The starting design is a 65-residue helical minibinder modelled against subunit IIB of the PTS lactose transporter from Lacticaseibacillus.

Target sequence: MSQKTIIACCASSMITSKIVAEKILQLAKDHMIEAPKIIQCKFDEVHDKLQGEKVDCIIPTSPFPLEIDCSIKVILGTPLITGTNEIQTLDDVLVMLKS

Starting design: MSEKEKRLERLAEIFEELAKEYYEKNGLGPESPEFWEDVLEKLFKKAKKEPSAEVLDFIQKKIKQ

Computed backbone of the complex, before any changes:
């Protein structure tokens, strides 16, 4: 399987997207999966980043208001920050990483 | 207690102060992603430290207590 490319994004600051990126990298390491390429940006930068390369998944840290191409998977990353349902969200990310 | 644990406890104390200020101003708590974006930004800026999942996880454990 090829390396995945993931956008980790947030509404205003880069704090929660960086923490999400760290958790995704640790998840891949723990399961012996090639580390994904992670693009950290704000919501208003997502469309620009999508122009630049193929993206396999978008993980926003809060409910995502933007419309995107339906072929790109979106996994809500809010649980990775709040801790509520974090395990289920990590499982969803793991399934995406293995796909 | 180790030096790492002392640093984490100190960060948790700063977090509690910032969280109280945020809640008093905005009425939102740890269930809200907006709370975390603002409070964590202020925490890491005040502590002059890079954002880390380790700090977040430690704080989450403290909240559950």
């Amino acid at each position: 399987m090829s390396q995945k490319t993931i956008i980790a994004c947030c509404a205003s600051s880069m704090i929660t997207s960086k923490i999400v990126a760290e958790k995704i990298l640790q998840l891949a390491k723990d399961h012996m999966i090639e580390a994904p390429k992670i693009i950290q940006c704000k919501f208003d930068e997502v469309h620009d980043k999508l122009q630049g390369e193929k993206v396999d998944c978008i993980i926003p840290t809060s409910p995502f208001p933007l419309e995107i191409d339906c072929s790109i998977k979106v996994i809500l990353g809010t649980p990775l920050i709040t801790g509520t349902n974090e395990i289920q969200t990590l499982d969803d990310v793991l399934v995406m990483l293995k796909s | 207690m180790s030096e790492k644990e002392k640093r984490l406890e100190r960060l948790a104390e700063i977090f509690e102060e910032l969280a109280k200020e945020y809640y008093e101003k905005n009425g939102l708590g740890p269930e809200s992603p907006e709370f975390w974006e603002d409070v964590l930004e202020k925490l890491f800026k005040k502590a002059k430290k890079e954002p880390s999942a380790e700090v977040l996880d430690f704080i989450q454990k403290k909240i559950k207590q």

The binder meets the target with its second and third helices and the loop between them. On helix 2, Pro33 rests against target Ser62 and Thr78, Trp36 against Ile81 and Thr82, Glu37 against Cys10, and Glu41 and Phe44 against Ile15. In the loop, Glu50 forms a salt bridge with target Lys18, while Pro51 touches Ile15 and Lys18. On helix 3, Ala53 sits against target Glu22 and Lys23, Leu56 covers Ile19 and Ile81, Asp57 pairs with Lys23, and Gln60 hydrogen-bonds to the backbone of Ile81 and Thr82.

All structures and outcomes here are model predictions, untested by experiment. Each step makes substitutions in the parent, meaning the best design so far, and is compared with it.

## Step 1

Q: What happens when binder Glu41 to Arg, in helix 2, is combined with Leu56 to Trp, in helix 3?

A: Binding is predicted to be greatly impaired, and the parent stays. Glu41 lies against target Ile15 and Leu56 against Ile19 and Ile81, but the variant cannot be placed reliably. Tryptophan may be too bulky for leucine's space, though the arginine could also be responsible.

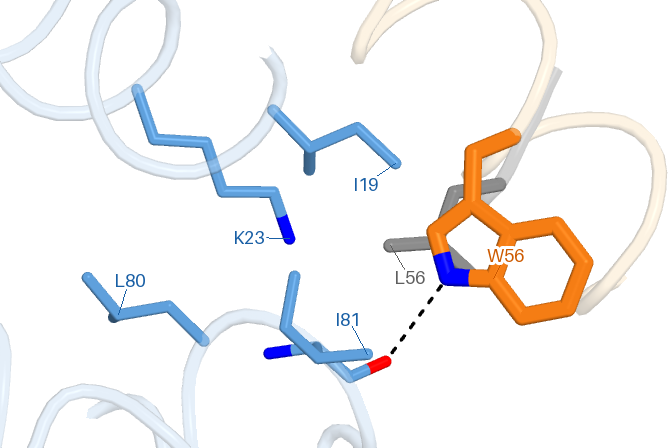
Binder Leu56 to Trp near target Ile19, Lys23, Leu80 and Ile81, with the old side chain gray, the new one orange and target residues blue. Only one of the repeated predictions is pictured each time, with dashes for its possible hydrogen bonds; the text counts only contacts that most of the models share.

## Step 2

Q: How does the binder fare with Glu50 to Arg, in the loop, and Leu56 to Phe?

A: The pair is predicted to impair binding and is dropped. Phe56 keeps leucine's contacts with target Ile19 and Ile81 and reaches Lys23, which binder Ala53 stops touching. Arg50 loses the salt bridge to target Lys18 and finds no lasting partner. Putting a positive charge near that lysine is a plausible cost, but neither substitution is isolated.

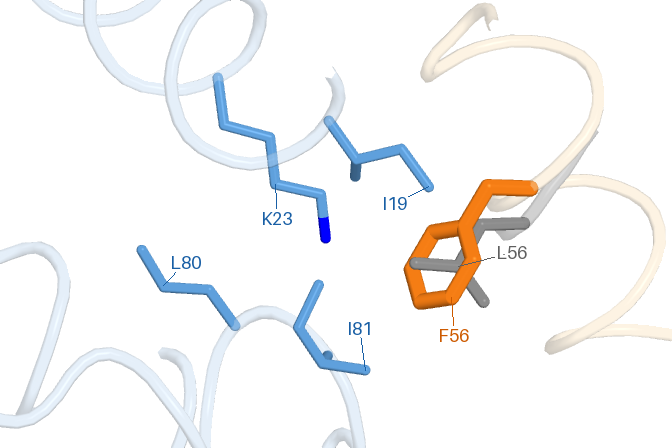
Binder Leu56 to Phe, with target Ile19, Lys23, Leu80 and Ile81.

## Step 3

Q: What if Leu56 to Phe is paired with Trp36 to Ser, in helix 2?

A: This is predicted to impair binding severely, so the parent remains. No dependable binding arrangement emerges. Trp36 covers target Ile81 and Thr82, which a small, polar serine could hardly do. Since Phe56 still allows a modelled complex in step 2, suspicion falls on losing the tryptophan, without proof.

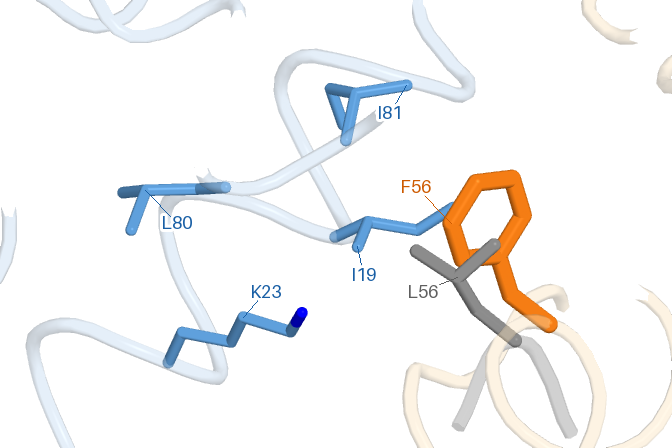
Binder Leu56 to Phe, shown beside target Ile19, Lys23, Leu80 and Ile81.

## Step 4

Q: What does Gln60 to Arg, in binder helix 3, do?

A: It is predicted to improve binding, and the variant becomes the parent. Gln60 hydrogen-bonds to the backbone of target Ile81 and Thr82. Arg60 bonds to the backbone of Leu80 and Ile81, lies against Thr82 and Gly83, and adds a salt bridge with Glu86. Arginine's long, positive side chain can serve both backbone oxygens and an acid, which apparently outweighs its closeness to target Lys23.

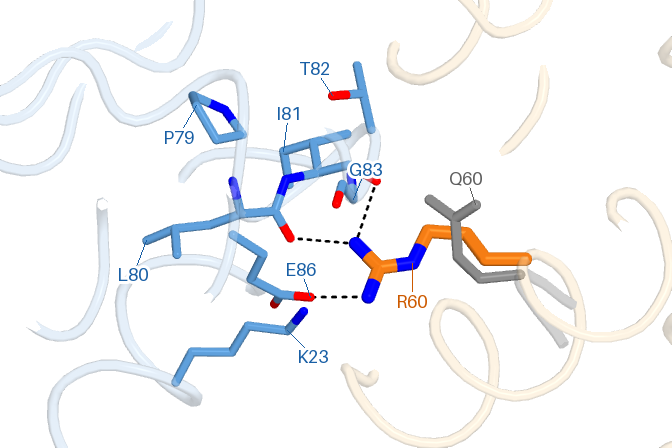
Binder Gln60 to Arg, with target Lys23, Pro79 through Gly83, and Glu86.

## Step 5

Q: What follows from Leu40 to Arg, in helix 2, together with Asp57 to Glu, in helix 3?

A: Predicted binding is much impaired, and both are discarded. In the parent, Leu40 touches target Ile15, and Asp57 pairs with Lys23 while lying near Glu86. The variant's position on the target is uncertain. Arginine may bring charge onto a nonpolar patch, or the longer glutamate may upset the charge pairing.

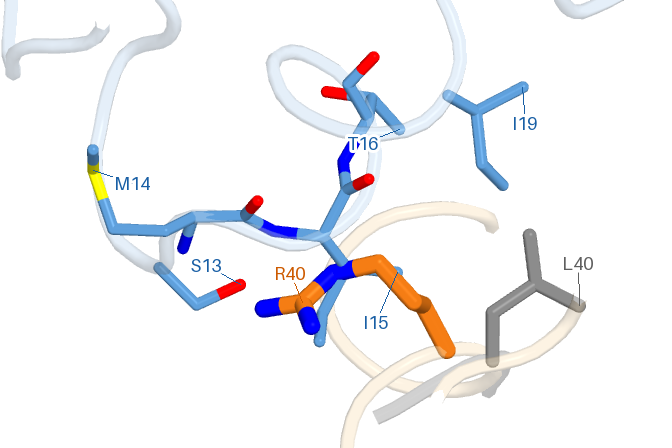
Binder Leu40 to Arg, overlaid on the parent's pose, with target Ser13 through Thr16 and Ile19.

## Step 6

Q: What is the effect of Ala53 to Leu, in binder helix 3?

A: Leucine is predicted to impair binding, so alanine stays. Both residues touch target Glu22 and Lys23 and make a backbone hydrogen bond to Glu22. However, binder Asp57 loses its salt bridge with Lys23, and Arg60 leaves target Gly83. The larger side chain probably disturbs the neighbouring contacts while gaining no new partner.

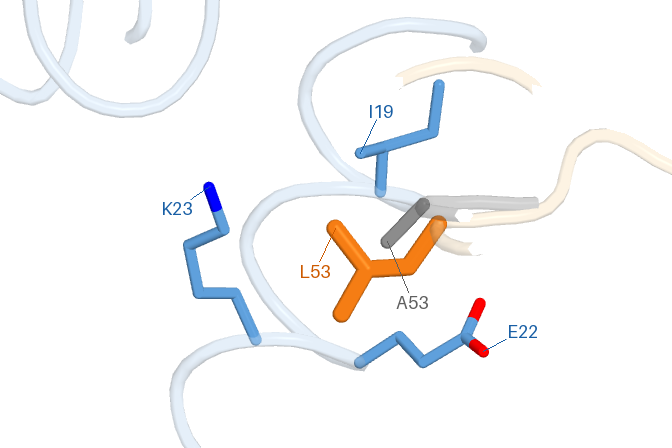
Binder Ala53 to Leu, with target Ile19, Glu22 and Lys23.

## Step 7

Q: How do Ala53 to Asn and Arg60 to Asn work out together?

A: They are predicted to impair binding heavily and are not kept. Asn53 touches target Lys23 but loses Glu22. The short, neutral Asn60 retains only a hydrogen bond to the Ile81 backbone, giving up the Glu86 salt bridge. Binder Glu37 also loses hydrogen bonds to target Ser13. The blame cannot be divided between the substitutions.

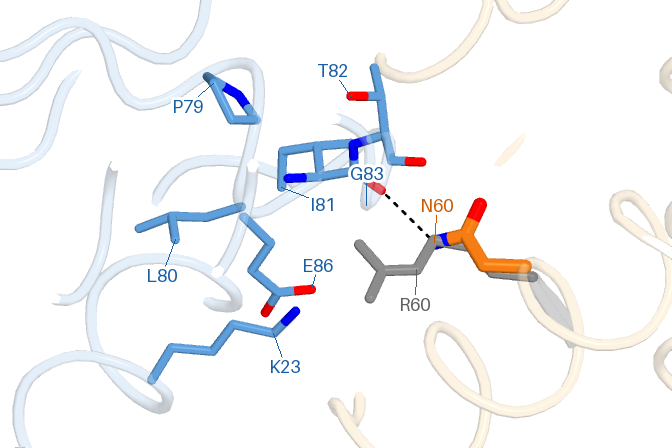
Binder Arg60 to Asn, with target Lys23, Pro79 through Gly83, and Glu86.

## Step 8

Q: What comes of Glu37 to Lys, in helix 2, with Arg60 to Val?

A: The prediction is sharply impaired binding, leaving the parent unchanged. In this parent, Glu37 hydrogen-bonds to the target backbone from Ser13 to Thr16 and to the Ser13 and Thr16 side chains. Lysine cannot accept hydrogen bonds as an acid does, and valine cannot supply arginine's polar contacts. Either change may explain why no trustworthy complex is modelled.

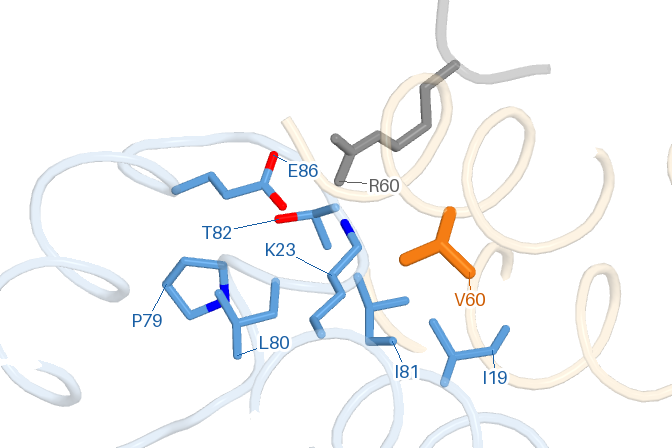
Binder Arg60 to Val, overlaid on the parent's pose, with target Ile19, Lys23, Pro79 through Thr82, and Glu86.

## Step 9

Q: What does Glu31 to Lys, in the loop before helix 2, do?

A: Binding is predicted to stay about the same, and the parent is retained. Either side chain only grazes target Thr82, so the charge reversal probably has little to act on.

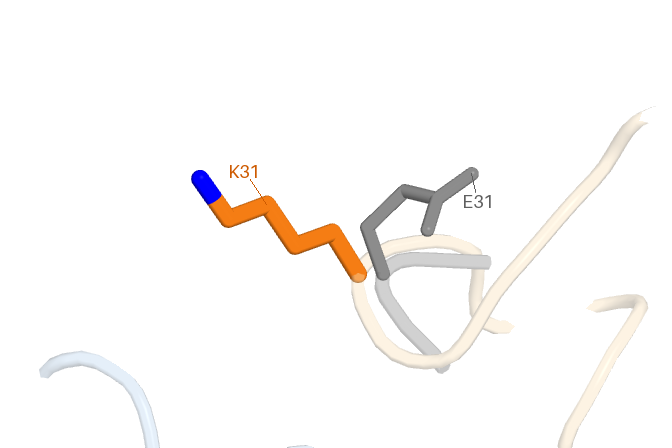
Binder Glu31 to Lys, with no target residue near enough to be drawn.

## Step 10

Q: How does Ser52 to Phe, in the loop before helix 3, turn out?

A: It is predicted to impair binding, and serine is kept. Ser52 only brushes target Ile19 and Glu22, whereas Phe52 lies against Ile15, Lys18 and Ile19 and makes a backbone hydrogen bond to Glu22. Meanwhile, binder Pro51 loses Ile15 and Lys18, and Glu37 loses a hydrogen bond to target Ser13. The ring seems to gain its contacts by displacing a neighbour.

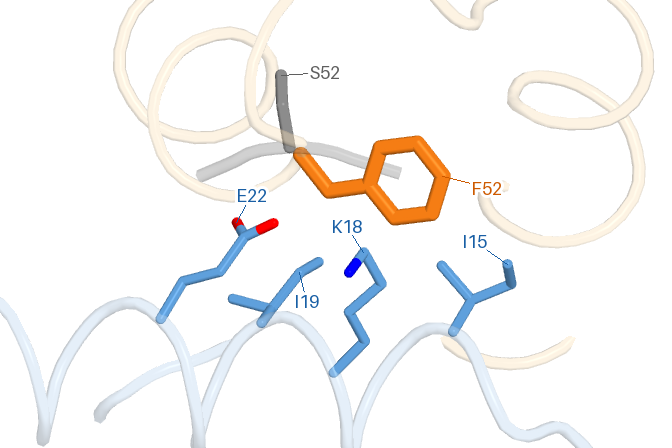
Binder Ser52 to Phe, with target Ile15, Lys18, Ile19 and Glu22.

## Step 11

Q: What happens with Leu40 to Tyr plus Lys64 to Asn, near the end of helix 3?

A: Together they are predicted to impair binding greatly, and neither is adopted. Tyr40 touches target Ile15 as leucine does, but binder Leu56 loses target Ile19. Position 64 has no persistent target contact either way. A bulky tyrosine disturbing the nonpolar packing is the likelier cause, though this step does not isolate it.

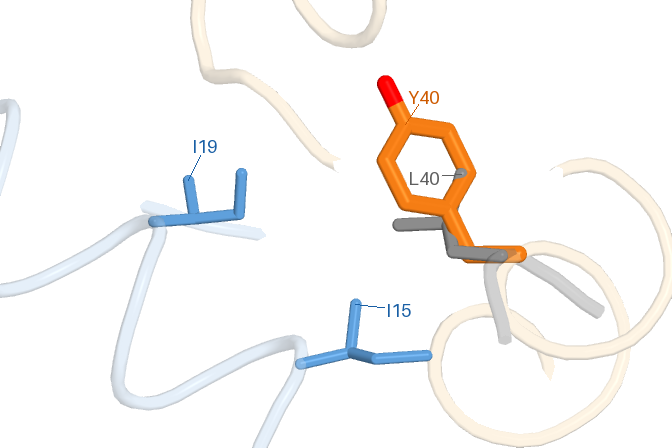
Binder Leu40 to Tyr, with target Ile15 and Ile19.

## Step 12

Q: What is the result of Glu50 to Tyr with Leu56 to Met?

A: A large impairment of binding is predicted, so the parent stands. The model finds no convincing placement for the variant. Tyrosine cannot replace the salt bridge to target Lys18, and flexible methionine may fit Ile19 and Ile81 less well than leucine. Either could contribute.

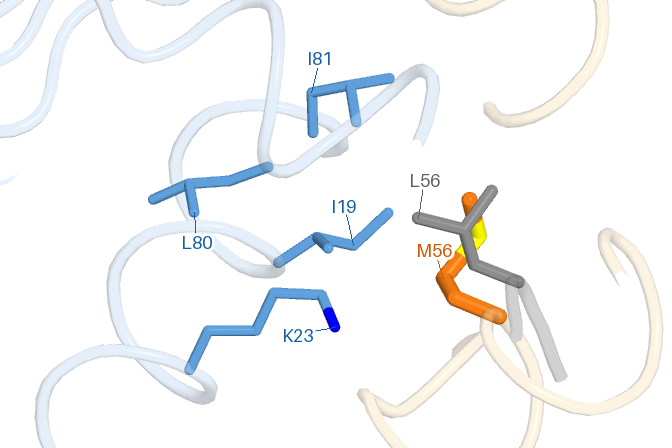
Binder Leu56 to Met, with target Ile19, Lys23, Leu80 and Ile81.

## Step 13

Q: How does the binder respond to Glu37 to Tyr?

A: Predicted binding is essentially unchanged, and the parent keeps glutamate. Tyr37 abandons the hydrogen bonds around target Ser13 to Thr16. It instead bonds to Thr78 and the Thr61 backbone, resting against Thr61, Ser62 and Ile81. Binder Pro33 trades target Ser62 for Thr82, Trp36 loses Ile81, and Arg60 loses Gly83. Gains and losses appear to balance, so an acid is not the only option here.

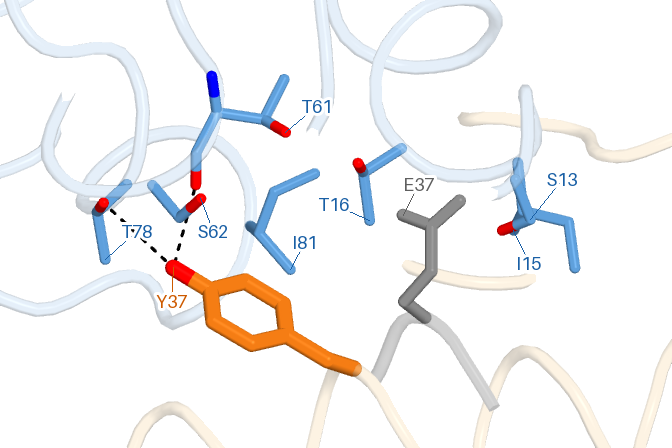
Binder Glu37 to Tyr, with target Ser13, Ile15, Thr16, Thr61, Ser62, Thr78 and Ile81.

## Step 14

Q: What does Leu40 to Ile do?

A: It is predicted to impair binding severely, and leucine remains. Leu40 sits against target Ile15, while Ile40 only skims Ile15, Thr16, Ile19 and Ile81. Binder Pro33 loses target Ser62, and Glu37 loses hydrogen bonds to Ser13, although Glu41 now touches that serine. Isoleucine is as large as leucine but branches nearer the backbone, suggesting that exact shape matters here.

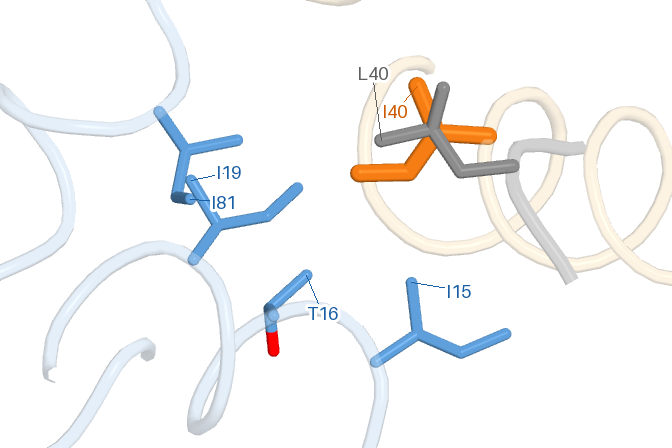
Binder Leu40 to Ile, with target Ile15, Thr16, Ile19 and Ile81.

## Step 15

Q: What is the outcome of Arg60 to Tyr?

A: Tyrosine is predicted to impair binding markedly, so arginine stays. Tyr60 hydrogen-bonds to the backbone of target Leu80, Ile81 and Gly83 and lies along Ile81 to Gly83, but has no salt bridge with Glu86. Binder Glu37 also loses its bonds to target Ser13, and Ala53 no longer rests against Glu22. Backbone bonds alone seem unable to replace arginine's charge and fit.

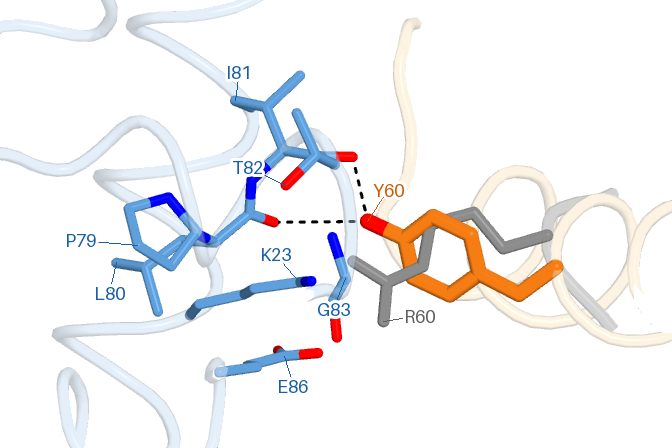
Binder Arg60 to Tyr, with target Lys23, Pro79 through Gly83, and Glu86.

## Step 16

Q: What follows from Lys64 to Leu?

A: Little change in binding is predicted, and the parent is kept. Neither side chain holds a contact with the target. This tolerance fits the inference that Tyr40 is the main problem in step 11.

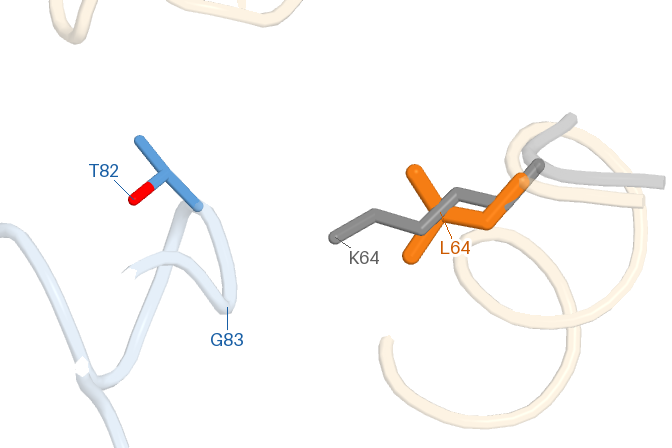
Binder Lys64 to Leu, with target Thr82 and Gly83.

## Step 17

Q: How does the binder fare with Glu24 to Lys, in helix 1, and Phe44 to Ala, in helix 2?

A: The pair is predicted to improve binding, and both pass into the new parent. Position 24 stays clear of the target, and Ala44 has only slight contact with target Ile15, which Phe44 lies against. Binder Glu50 now touches Ile15, Pro51 loses Lys18, and Glu37 gives up a hydrogen bond to target Ser13 while gaining one to the Ala11 backbone. Removing the ring may let the binder settle differently, but the charge change could also contribute.

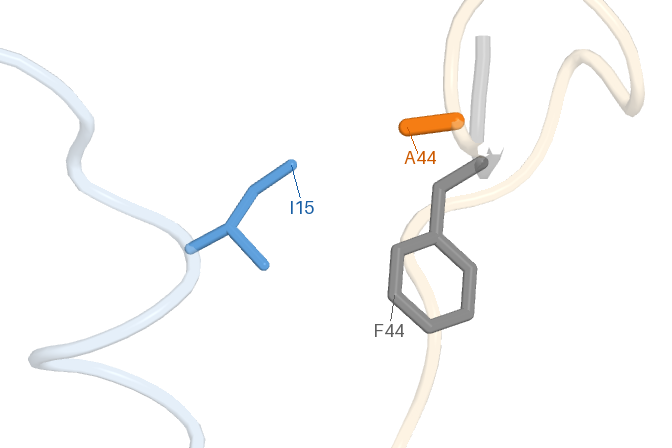
Binder Phe44 to Ala, with target Ile15.

## Step 18

Q: What does Glu37 to Lys do on its own?

A: Binding is predicted to be impaired, and glutamate is retained. Glu37 now hydrogen-bonds to the backbone of target Ala11 and Ser12 and to the Ser12 side chain, whereas Lys37 merely brushes Ser12, Ser13 and Thr16. Binder Pro33 loses target Ser62, and Leu40 loses Ile15. Lysine apparently offers neither glutamate's hydrogen bonds nor the alternative contacts that tyrosine finds.

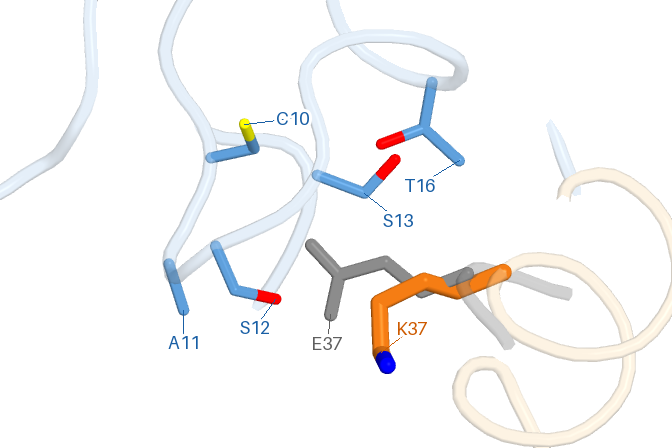
Binder Glu37 to Lys, with target Cys10 through Ser13 and Thr16.

## Step 19

Q: What happens when Asp57 to Glu accompanies Arg60 to Ala?

A: This is predicted to impair binding greatly, and the parent stays. The variant has no reliable modelled position. Alanine cannot reach target Glu86 or reproduce arginine's bonds to the Leu80 and Ile81 backbone. Glu57 could in principle still pair with target Lys23, but its own effect is never isolated.

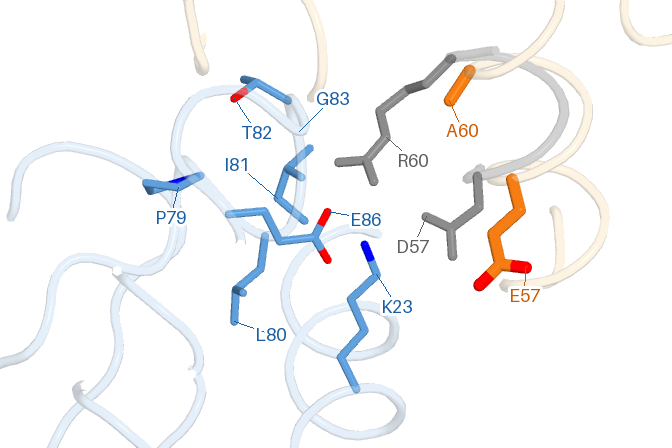
Binder Arg60 to Ala and Asp57 to Glu, with target Lys23, Pro79 through Gly83, and Glu86.

## The resulting design

The best design comes from step 17 and carries Glu24 to Lys, Phe44 to Ala and Gln60 to Arg. It is predicted to bind far better than the starting design, with a confidently modelled interface.

Final design: MSEKEKRLERLAEIFEELAKEYYKKNGLGPESPEFWEDVLEKLAKKAKKEPSAEVLDFIRKKIKQ

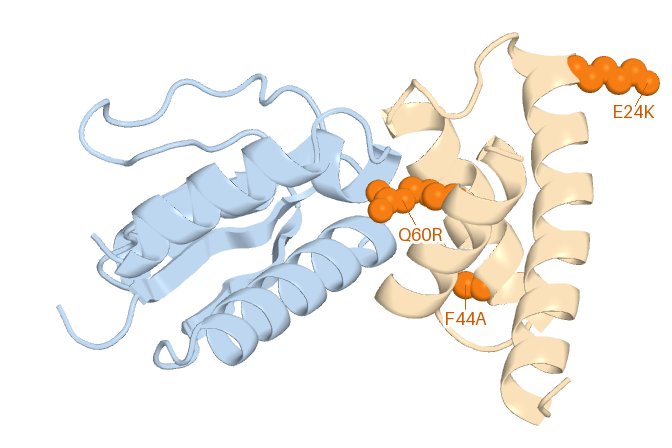
The whole final complex, with the target pale blue, the binder pale orange and side chains that differ from the start as orange spheres.

## What this target wants

The predictions favor closely fitted nonpolar side chains over target Ile15, Ile19 and Ile81, supplied by binder Leu40, Leu56 and Trp36. The evidence is clearest for Leu40, where even isoleucine is costly. The other two are changed only in pairs.

Around this patch, they favor arginine at binder position 60, reaching target Glu86 and the Leu80 and Ile81 backbone. The best design also keeps Glu50 opposite target Lys18 and Asp57 opposite Lys23, though neither is tested alone. Position 37 suits glutamate bonding to the target loop around Ser12, or about equally tyrosine reaching Thr61 and Thr78.

Small residues are favored at binder positions 52 and 53, and alanine at 44 does well alongside Lys24. Positions 31 and 64 appear tolerant. The predictions argue against lysine at 37, giving up Arg60, and adding bulk that displaces existing contacts.